Tracing changes in an antibody against BolA

The target is the cell division protein BolA from Gammaproteobacteria.

Target sequence: MNAAEIQNLLSSAIADAAHIAVEGDGGKFNVTIVHPAFETLRPVAKQQMVYGPLQPHIASGAIHAVSMRTLTPEEWRKMKLFG

Starting antibody Fv, numbered sequentially along each chain: VH: QVQLVQSGAEVKKPGSSVKVSCKASGGSISWDATSWVRQAPGQGLEWMGWINLLLDTINYAQKFQGRVIITADESSNTAYMELNSLKSEDTAVYYCAKQGQSDYGSGSYDFPFGLNIWGQGTMVTVSS VL: DIVLTQTPLSLPVSLGDQASISCRSSQSLLHSDGLTLLHWYLQKPGQSPKLLIYKVSNRFSGVPDRFSGSGSGTDFTLKISRVEAEDLGVYFCSQLSLPRRITFGAGTKLELK

Predicted starting complex, target first:
């Protein structure tokens, strides 16, 4: 799979994300997700929101590794100003 | 961990240009801003500008506006700084630097907004 | 641009001394969010700078607890409780302000008497 396919998959599966960006190739990908729910979700729940849609492709070997950055809209705003 | 490796030292004549490269490994050049900072011999640090491909933004320090061009290429994972119309006072070590993160897998991100990843520096000598 | 004034420019010490370095800004570094993006770097001879303290008082990973940062508004201080040989070098304060601008102090050379 490529980054664009993963971005489409996540965008389709995760409602109400403020932003989704995917980079990478060769089965190794970096995911940035901005979501208001991350303000209250525990770390495991944040990871599951991202890994859940990707699990069949991880199991098949189309995705070898996923690194993720899970941001609230406020964290994203600060990143846009100072990052 | 993210690492930045810069191109080799250069000797230039006044009036020419230099383009220094900064290749990232262990992370994407796109995830955080990449700054360029220079240091003339025996002098302090001087910020030249930065690029953030994720935010599609470029900012230059006023002193370098019009002479510096900062770019990046996602496919080669490399940032570039080009300085035009070189003068002897442009003799310096040029660094790329960025805010990096050592762990993307946990879903947590600490935003220091400081420059914690530095290239090794590139000496540019402008001889008249 | 925001000017950062460091004092002293040279700080001779003996090993084991306490050291204190001041950084004063030409205007308040307090952002409306409550953030103050004042950082401290150490540059050893022949090396790239290394981040020590970020956001006034936070030690970066691997930085010994003998380093501490404090201050607010326009006045900031880096302290070293007991100077060790590996602490020698040039210390820079820096700030990140809006619009996106980074400036550095002139540096403070920590050196043996």
């Amino acid at each position: 799979m490529n980054a664009a396919e993963i971005q489409n998959l996540l965008s389709s599966a995760i409602a109400d994300a403020a932003h989704i960006a995917v980079e990478g190739d060769g089965g190794k990908f970096n995911v940035t997700i901005v979501h208001p729910a991350f303000e209250t979700l525990r770390p495991v729940a944040k990871q599951q929101m991202v890994y859940g849609p990707l699990q069949p492709h991880i199991a098949s070997g189309a995705i070898h590794a996923v690194s993720m950055r899970t941001l609230t809209p406020e964290e994203w705003r600060k990143m846009k100003l100072f990052g | 961990q993210v690492q930045l490796v810069q191109s080799g030292a250069e000797v230039k004549k006044p009036g020419s240009s230099v383009k220094v490269s900064c290749k990232a490994s262990g992370g994407s050049i796109s995830w955080d801003a990449t700054s360029w900072v220079r240091q003339a011999p025996g002098q302090g640090l001087e910020w030249m500008g930065w690029i953030n491909l994720l935010l599609d933004t470029i900012n230059y320090a006023q002193k370098f506006q019009g002479r510096v061009i900062i770019t990046a290429d996602e496919s080669s994972n490399t940032a570039y700084m080009e300085l035009n119309s070189l003068k002897s006072e442009d003799t310096a070590v040029y660094y790329c630097a960025k805010q990096g993160q050592s762990d993307y897998g946990s879903g947590s991100y600490d935003f220091p907004f400081g420059l914690n990843i530095w290239g090794q520096g590139t000496m540019v000598t402008v001889s008249s | 641009d925001i000017v950062l004034t460091q004092t002293p420019l040279s700080l001779p010490v003996s090993l084991g001394d306490q050291a204190s370095i001041s950084c004063r800004s030409s205007q308040s570094l307090l952002h409306s969010d409550g953030l103050t993006l004042l950082h401290w770097y150490l540059q050893k001879p022949g090396q790239s700078p290394k981040l020590l303290i970020y956001k006034v008082s936070n030690r970066f990973s691997g930085v010994p607890d003998r380093f501490s940062g404090s201050g607010s508004g326009t006045d900031f201080t880096l302290k070293i409780s007991r100077v060790e040989a590996e602490d020698l070098g040039v210390y820079f304060c820096s700030q990140l302000s809006l619009p996106r601008r980074i400036t550095f102090g002139a540096g403070t050379k920590l050196e043996l008497k």

Every structure here is computed, and every shift in binding is a prediction rather than a measurement.

With heavy-chain F113->S/light-chain L35->F, the modelled complex seems more loosely bound than the starting design, our first baseline. F113 in CDR-H3 lies against the target's K78, M79, F82 and G83, and L35 in CDR-L1 against K78 and F82. The variant cannot be placed reliably, so its contacts are unknown. Removing one ring and adding another probably disturbs their shared patch.

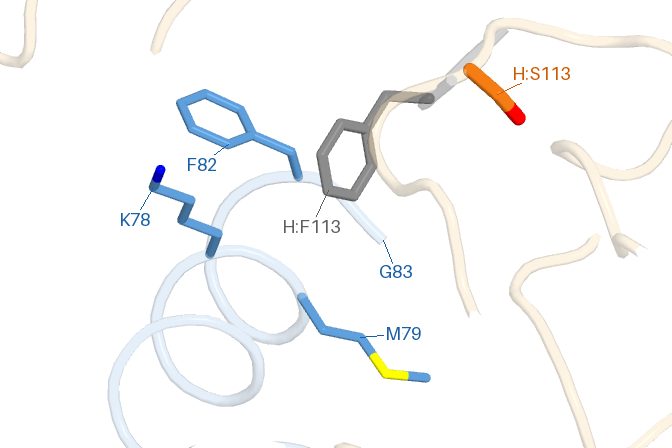
Heavy-chain F113->S is overlaid on the baseline pose near target K78, M79, F82 and G83, with the old side chain gray, the new one orange and target residues blue. These views use one predicted model apiece and draw its polar contacts as dashes; only those that persist from model to model count as bonds in the text.

If you make heavy-chain W31->K/L54->I, predicted binding goes down. W31 in CDR-H1 rests on the target's N30 and R69, and L54 in CDR-H2 on W76. Again the pose is uncertain. Lysine would replace a broad ring with a positive charge beside an arginine, a plausible cost, though the isoleucine may also matter.

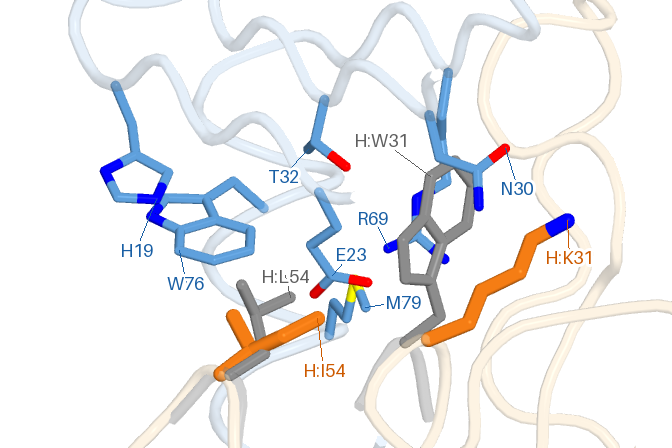
Heavy-chain W31->K/L54->I is overlaid on the baseline pose near target N30, R69 and W76.

Given heavy-chain S28->P/Q101->L, the antibody is expected to bind better. In CDR-H1, a hydrogen bond from S28 to target E23 gives way to proline packing against N30. In CDR-H3, Q101 only grazes R69, and leucine finds no lasting contact. Elsewhere, heavy-chain A33 and N52 gain bonds to the target's backbone, while heavy-chain D32 loses its salt bridge to R69. Proline may stiffen its loop helpfully, but neither change can be credited alone. This variant becomes the baseline.

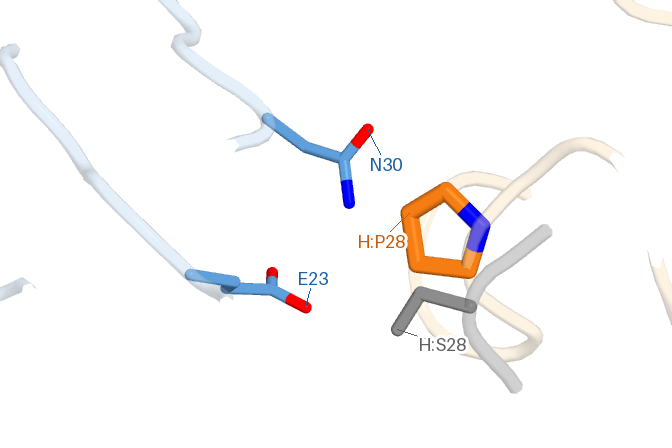
Heavy-chain S28->P is shown with target E23 and N30.

Heavy-chain W50->R/S106->G appears detrimental to predicted binding. Both old residues make only glancing contacts. R50 in CDR-H2 now hydrogen-bonds to the backbone of target G83, and G106 in CDR-H3 uses its own backbone to bond to K46. However, the recently gained bonds from heavy-chain A33 and N52 disappear, which may outweigh the additions. The baseline stays.

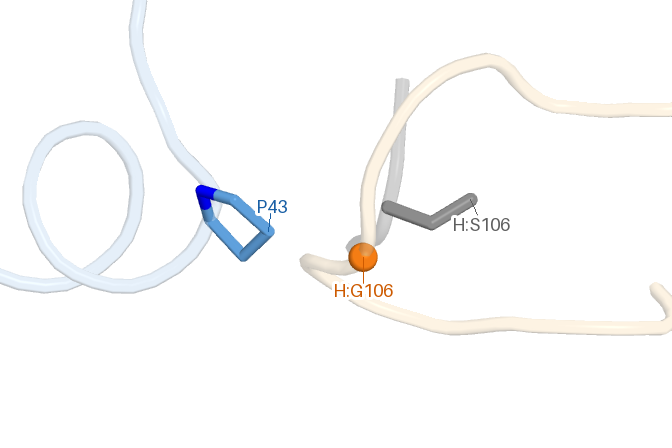
Heavy-chain S106->G is shown with target P43.

Next comes heavy-chain G107->A/light-chain R100->K, computed to be a looser binder than the baseline. Alanine in CDR-H3 firms up a faint contact with target K46. Lysine in CDR-L3 keeps arginine's bond to the K80 backbone and also reaches G83 and L81. Yet the heavy-chain A33 and N52 bonds vanish here too, so local gains may come at a price elsewhere.

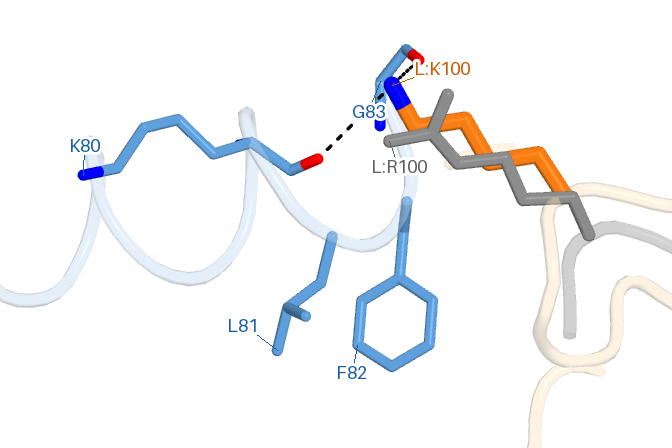
Light-chain R100->K is shown with target K80, L81, F82 and G83.

With heavy-chain W50->R/S108->R/light-chain L35->E, the modelled complex seems more tightly bound. R50 bonds to the backbone of target F82 and G83, while R108 in CDR-H3 trades a brush with E75 for a salt bridge to E39. E35 still lies against F82 and now pairs with the charge of K78. The heavy-chain D32 bridge to R69 returns, and heavy-chain W31 gains a bond to T32. Charge matching plausibly helps, even though the A33 and N52 bonds are lost again. All three changes enter the baseline.

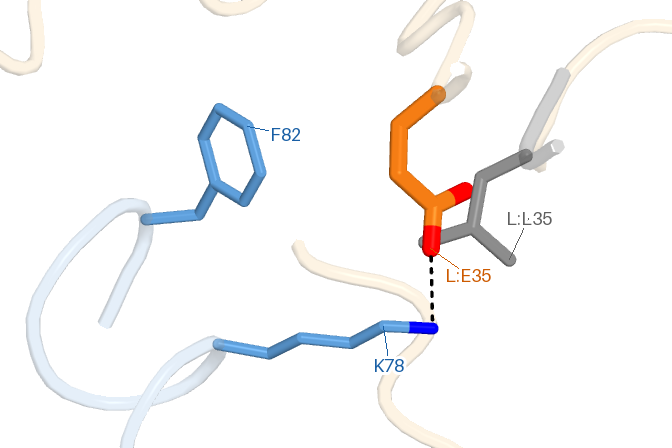
Light-chain L35->E is shown with target K78 and F82.

If you make heavy-chain L55->R/S106->Y, predicted binding falls. L55 in CDR-H2 nestles against target W76, M79, K80 and G83, whereas arginine just skims K80. Tyrosine gives up serine's backbone bond to K46 and scarcely reaches P43. A positive charge probably suits the greasy, lysine-bordered spot at 55 poorly.

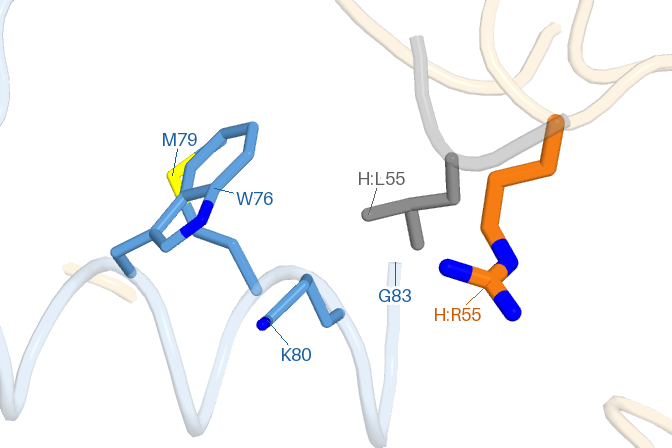
Heavy-chain L55->R is shown with target W76, M79, K80 and G83.

Given heavy-chain F111->Y/light-chain R100->S, the antibody is predicted to bind worse. Tyrosine in CDR-H3 keeps phenylalanine's contact with target M79 but loses E75. R100 bonds to the backbone of K80, L81 and G83, and serine makes none of these bonds, presumably because it is too short.

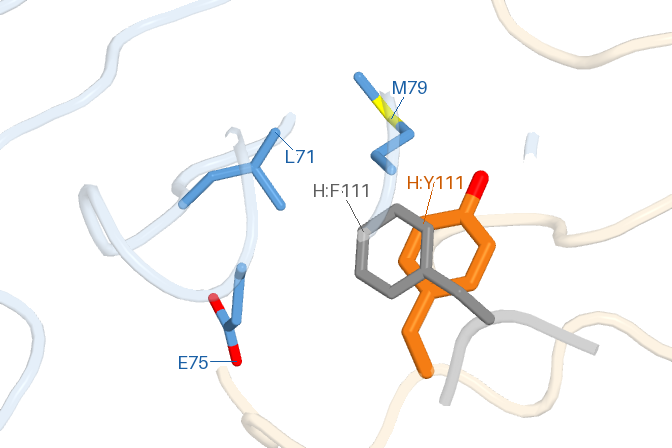
Heavy-chain F111->Y is shown with target L71, E75 and M79.

Heavy-chain G100->E/S106->G appears beneficial to predicted binding. In CDR-H3, G100 has no lasting contact, and glutamate only brushes target R69. G106 loses serine's backbone bond to K46 and sits lightly near P43, K46 and Q47. These contacts do not explain the gain, though charge attraction or loop flexibility might. Both changes join the baseline. Like W50->R, S106->G has now appeared in both a losing and a winning variant, so context matters.

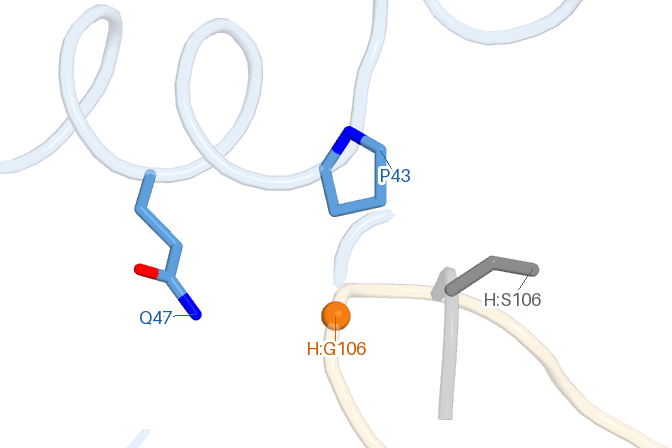
Heavy-chain S106->G is shown with target P43 and Q47.

The variant with heavy-chain R50->W/F113->Y is computed to be a much looser binder than the baseline. Tryptophan touches target G83 but loses arginine's bond to its backbone. Tyrosine retains K78 and F82 while letting go of M79 and G83. Both changes loosen the hold on the target's C-terminal end, which may explain the size of the drop.

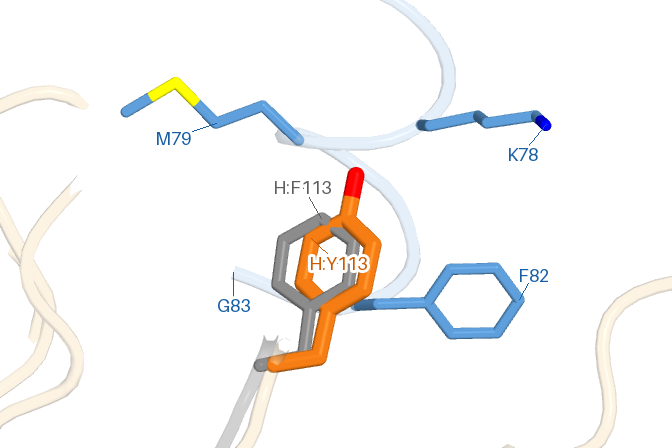
Heavy-chain F113->Y is shown with target K78, M79, F82 and G83.

With heavy-chain Y109->P/light-chain L98->I, the modelled complex seems far more loosely bound. Y109 in CDR-H3 covers target R69 and L71 and bonds to the T70 backbone, whereas proline contacts only E75. In CDR-L3, isoleucine keeps leucine's contact with F82 but loses L81. Proline lacks tyrosine's reach and may also distort the loop, since nearby heavy-chain G107 loses its backbone bond to K46.

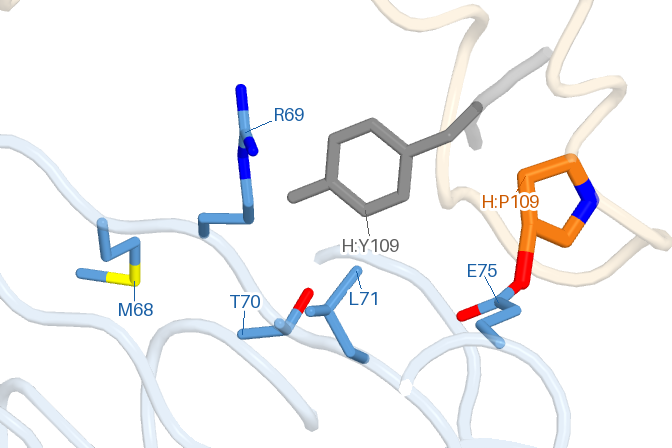
Heavy-chain Y109->P is shown with target R69, T70, L71 and E75.

If you make heavy-chain W31->F/F113->Y, predicted binding drops sharply. Phenylalanine preserves tryptophan's packing on target N30, S67, M68 and R69, but has no ring NH to bond to T32. Y113 keeps no stable contact at all. Both variants carrying F113->Y fare much worse, suggesting that its site has little tolerance for a hydroxyl, although the change is never tested alone.

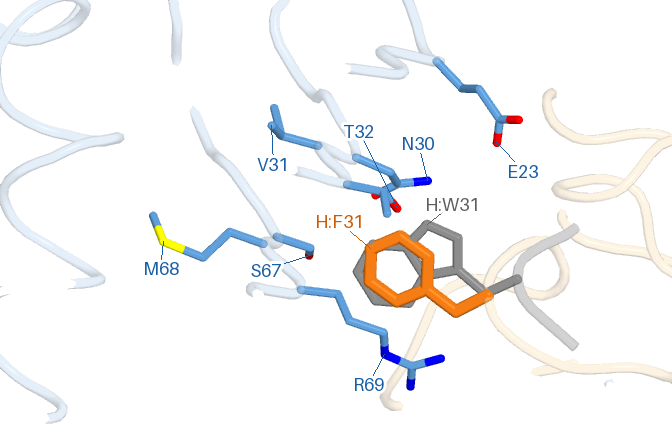
Heavy-chain W31->F is shown with target N30, T32, S67, M68 and R69.

Given heavy-chain W31->N/L54->F/light-chain L37->H, the antibody is expected to bind much worse. In the baseline, W31 spans the target's strands, L54 meets T32 and W76, and L37 in CDR-L1 meets F82. No dependable pose emerges, so the damage cannot be located. Shrinking one side chain, enlarging another and making the third polar could each spoil a close fit.

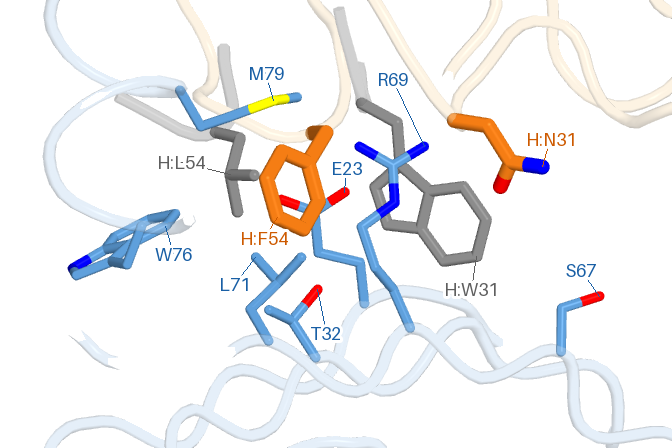
Heavy-chain W31->N/L54->F is overlaid on the baseline pose near target T32, S67, R69 and W76.

Heavy-chain P28->M/E100->D appears unfavorable for predicted binding. Methionine rests on target N30 as proline does, while the shorter aspartate loses glutamate's faint touch on R69. Heavy-chain L54 and L101 lose packing on W76 and R69, and backbone bonds shift around G106 and G107. Altered loop shape is a possible cause.

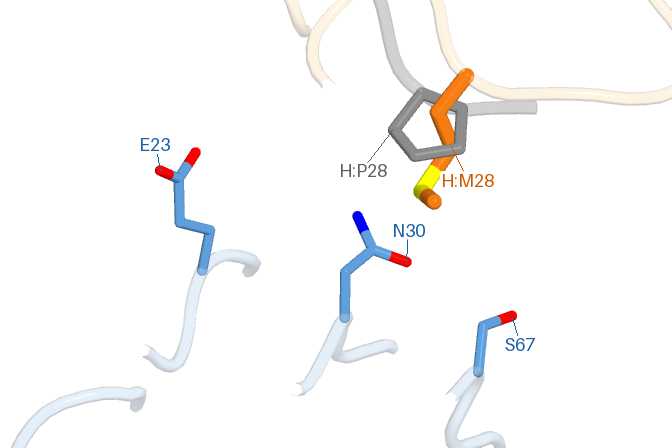
Heavy-chain P28->M is shown with target E23, N30 and S67.

Heavy-chain L101->Q/G106->D yields a looser binder than the baseline in the prediction. L101 by now leans on target R69, and glutamine keeps that contact while adding a hydrogen bond. Aspartate brushes only P43, where glycine also grazes K46 and Q47. The contacts offer no clear reason for the decline.

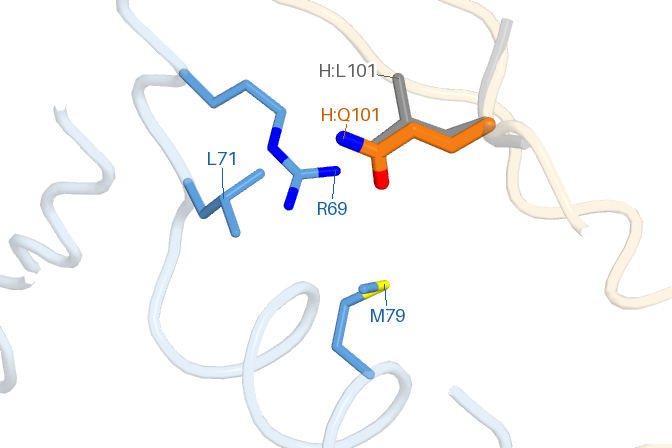
Heavy-chain L101->Q is shown with target R69, L71 and M79.

With heavy-chain S30->T/G106->F, the modelled complex seems less tightly bound. Threonine in CDR-H1 keeps serine's bond to target E23 and adds packing. Phenylalanine goes well beyond glycine's light touch, contacting P43, K46, Q47, Y51, M68 and T70. Strain in the loop could offset this, but the contacts themselves do not account for the result.

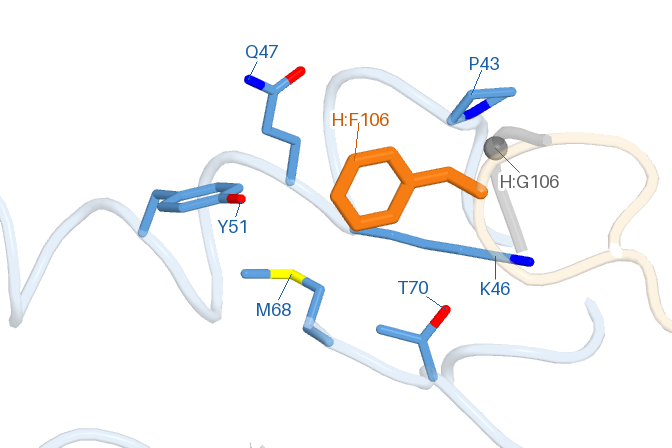
Heavy-chain G106->F is shown with target P43, K46, Q47, Y51, M68 and T70.

If you make heavy-chain R50->T/L55->Y, predicted binding goes far down. Threonine loses arginine's bond to target G83, and tyrosine keeps leucine's contacts with W76 and K80 but not G83. Light-chain R100 also loses its bonds to K80 and L81. New backbone bonds from it and heavy-chain N52 apparently do not compensate.

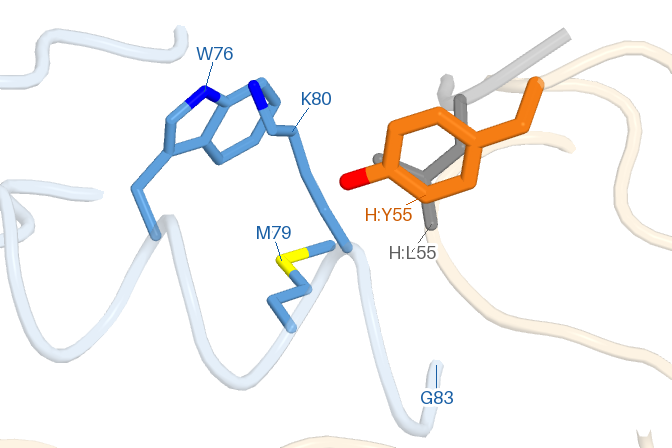
Heavy-chain L55->Y is shown with target W76, M79, K80 and G83.

The best design carries heavy-chain S28->P/W50->R/G100->E/Q101->L/S106->G/S108->R and light-chain L35->E. It is predicted to bind far better than the start, with a confidently modelled interface.

Final sequence: VH: QVQLVQSGAEVKKPGSSVKVSCKASGGPISWDATSWVRQAPGQGLEWMGRINLLLDTINYAQKFQGRVIITADESSNTAYMELNSLKSEDTAVYYCAKQELSDYGGGRYDFPFGLNIWGQGTMVTVSS VL: DIVLTQTPLSLPVSLGDQASISCRSSQSLLHSDGETLLHWYLQKPGQSPKLLIYKVSNRFSGVPDRFSGSGSGTDFTLKISRVEAEDLGVYFCSQLSLPRRITFGAGTKLELK

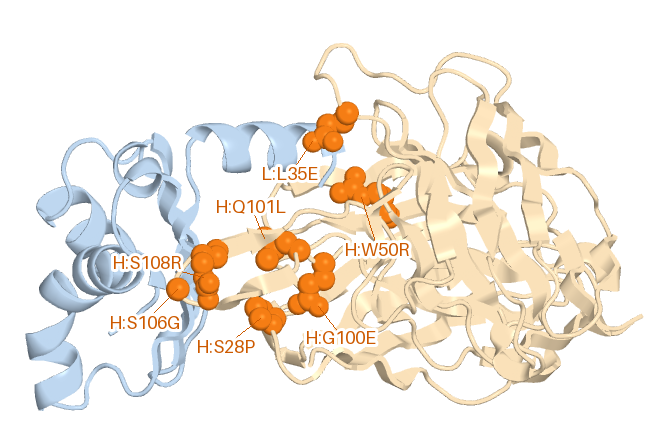
The final complex is shown with the target pale blue, the antibody pale orange and the changed side chains as orange spheres.

The predictions favor a binder that wraps BolA's last helix and C-terminus in nonpolar side chains. Light-chain H31, L37, L96 and L98 surround target F82, heavy-chain F111 and F113 cover M79, and heavy-chain L54 and L55 meet W76. Long, positive side chains at heavy-chain 50 and light-chain 100 bond to the terminal backbone, while acidic light-chain D33 and E35 pair with target R77 and K78.

On the target's strands, the predictions favor large aromatics at heavy-chain 31 and 109 against R69, with an acid at heavy-chain 32 to meet its charge. Proline at heavy-chain 28 and glycines at 106 and 107 may serve mainly through loop shape. The case for heavy-chain R108 is less clear, since its salt bridge is absent from the final model.

Because changes always come in groups, the warnings are inferences. Avoid replacing heavy-chain W31, Y109 or F113, even with a similar ring, shortening either backbone-binding arginine, or putting a positive charge or bulky ring at heavy-chain 55. Extra contacts alone do not ensure better predicted binding.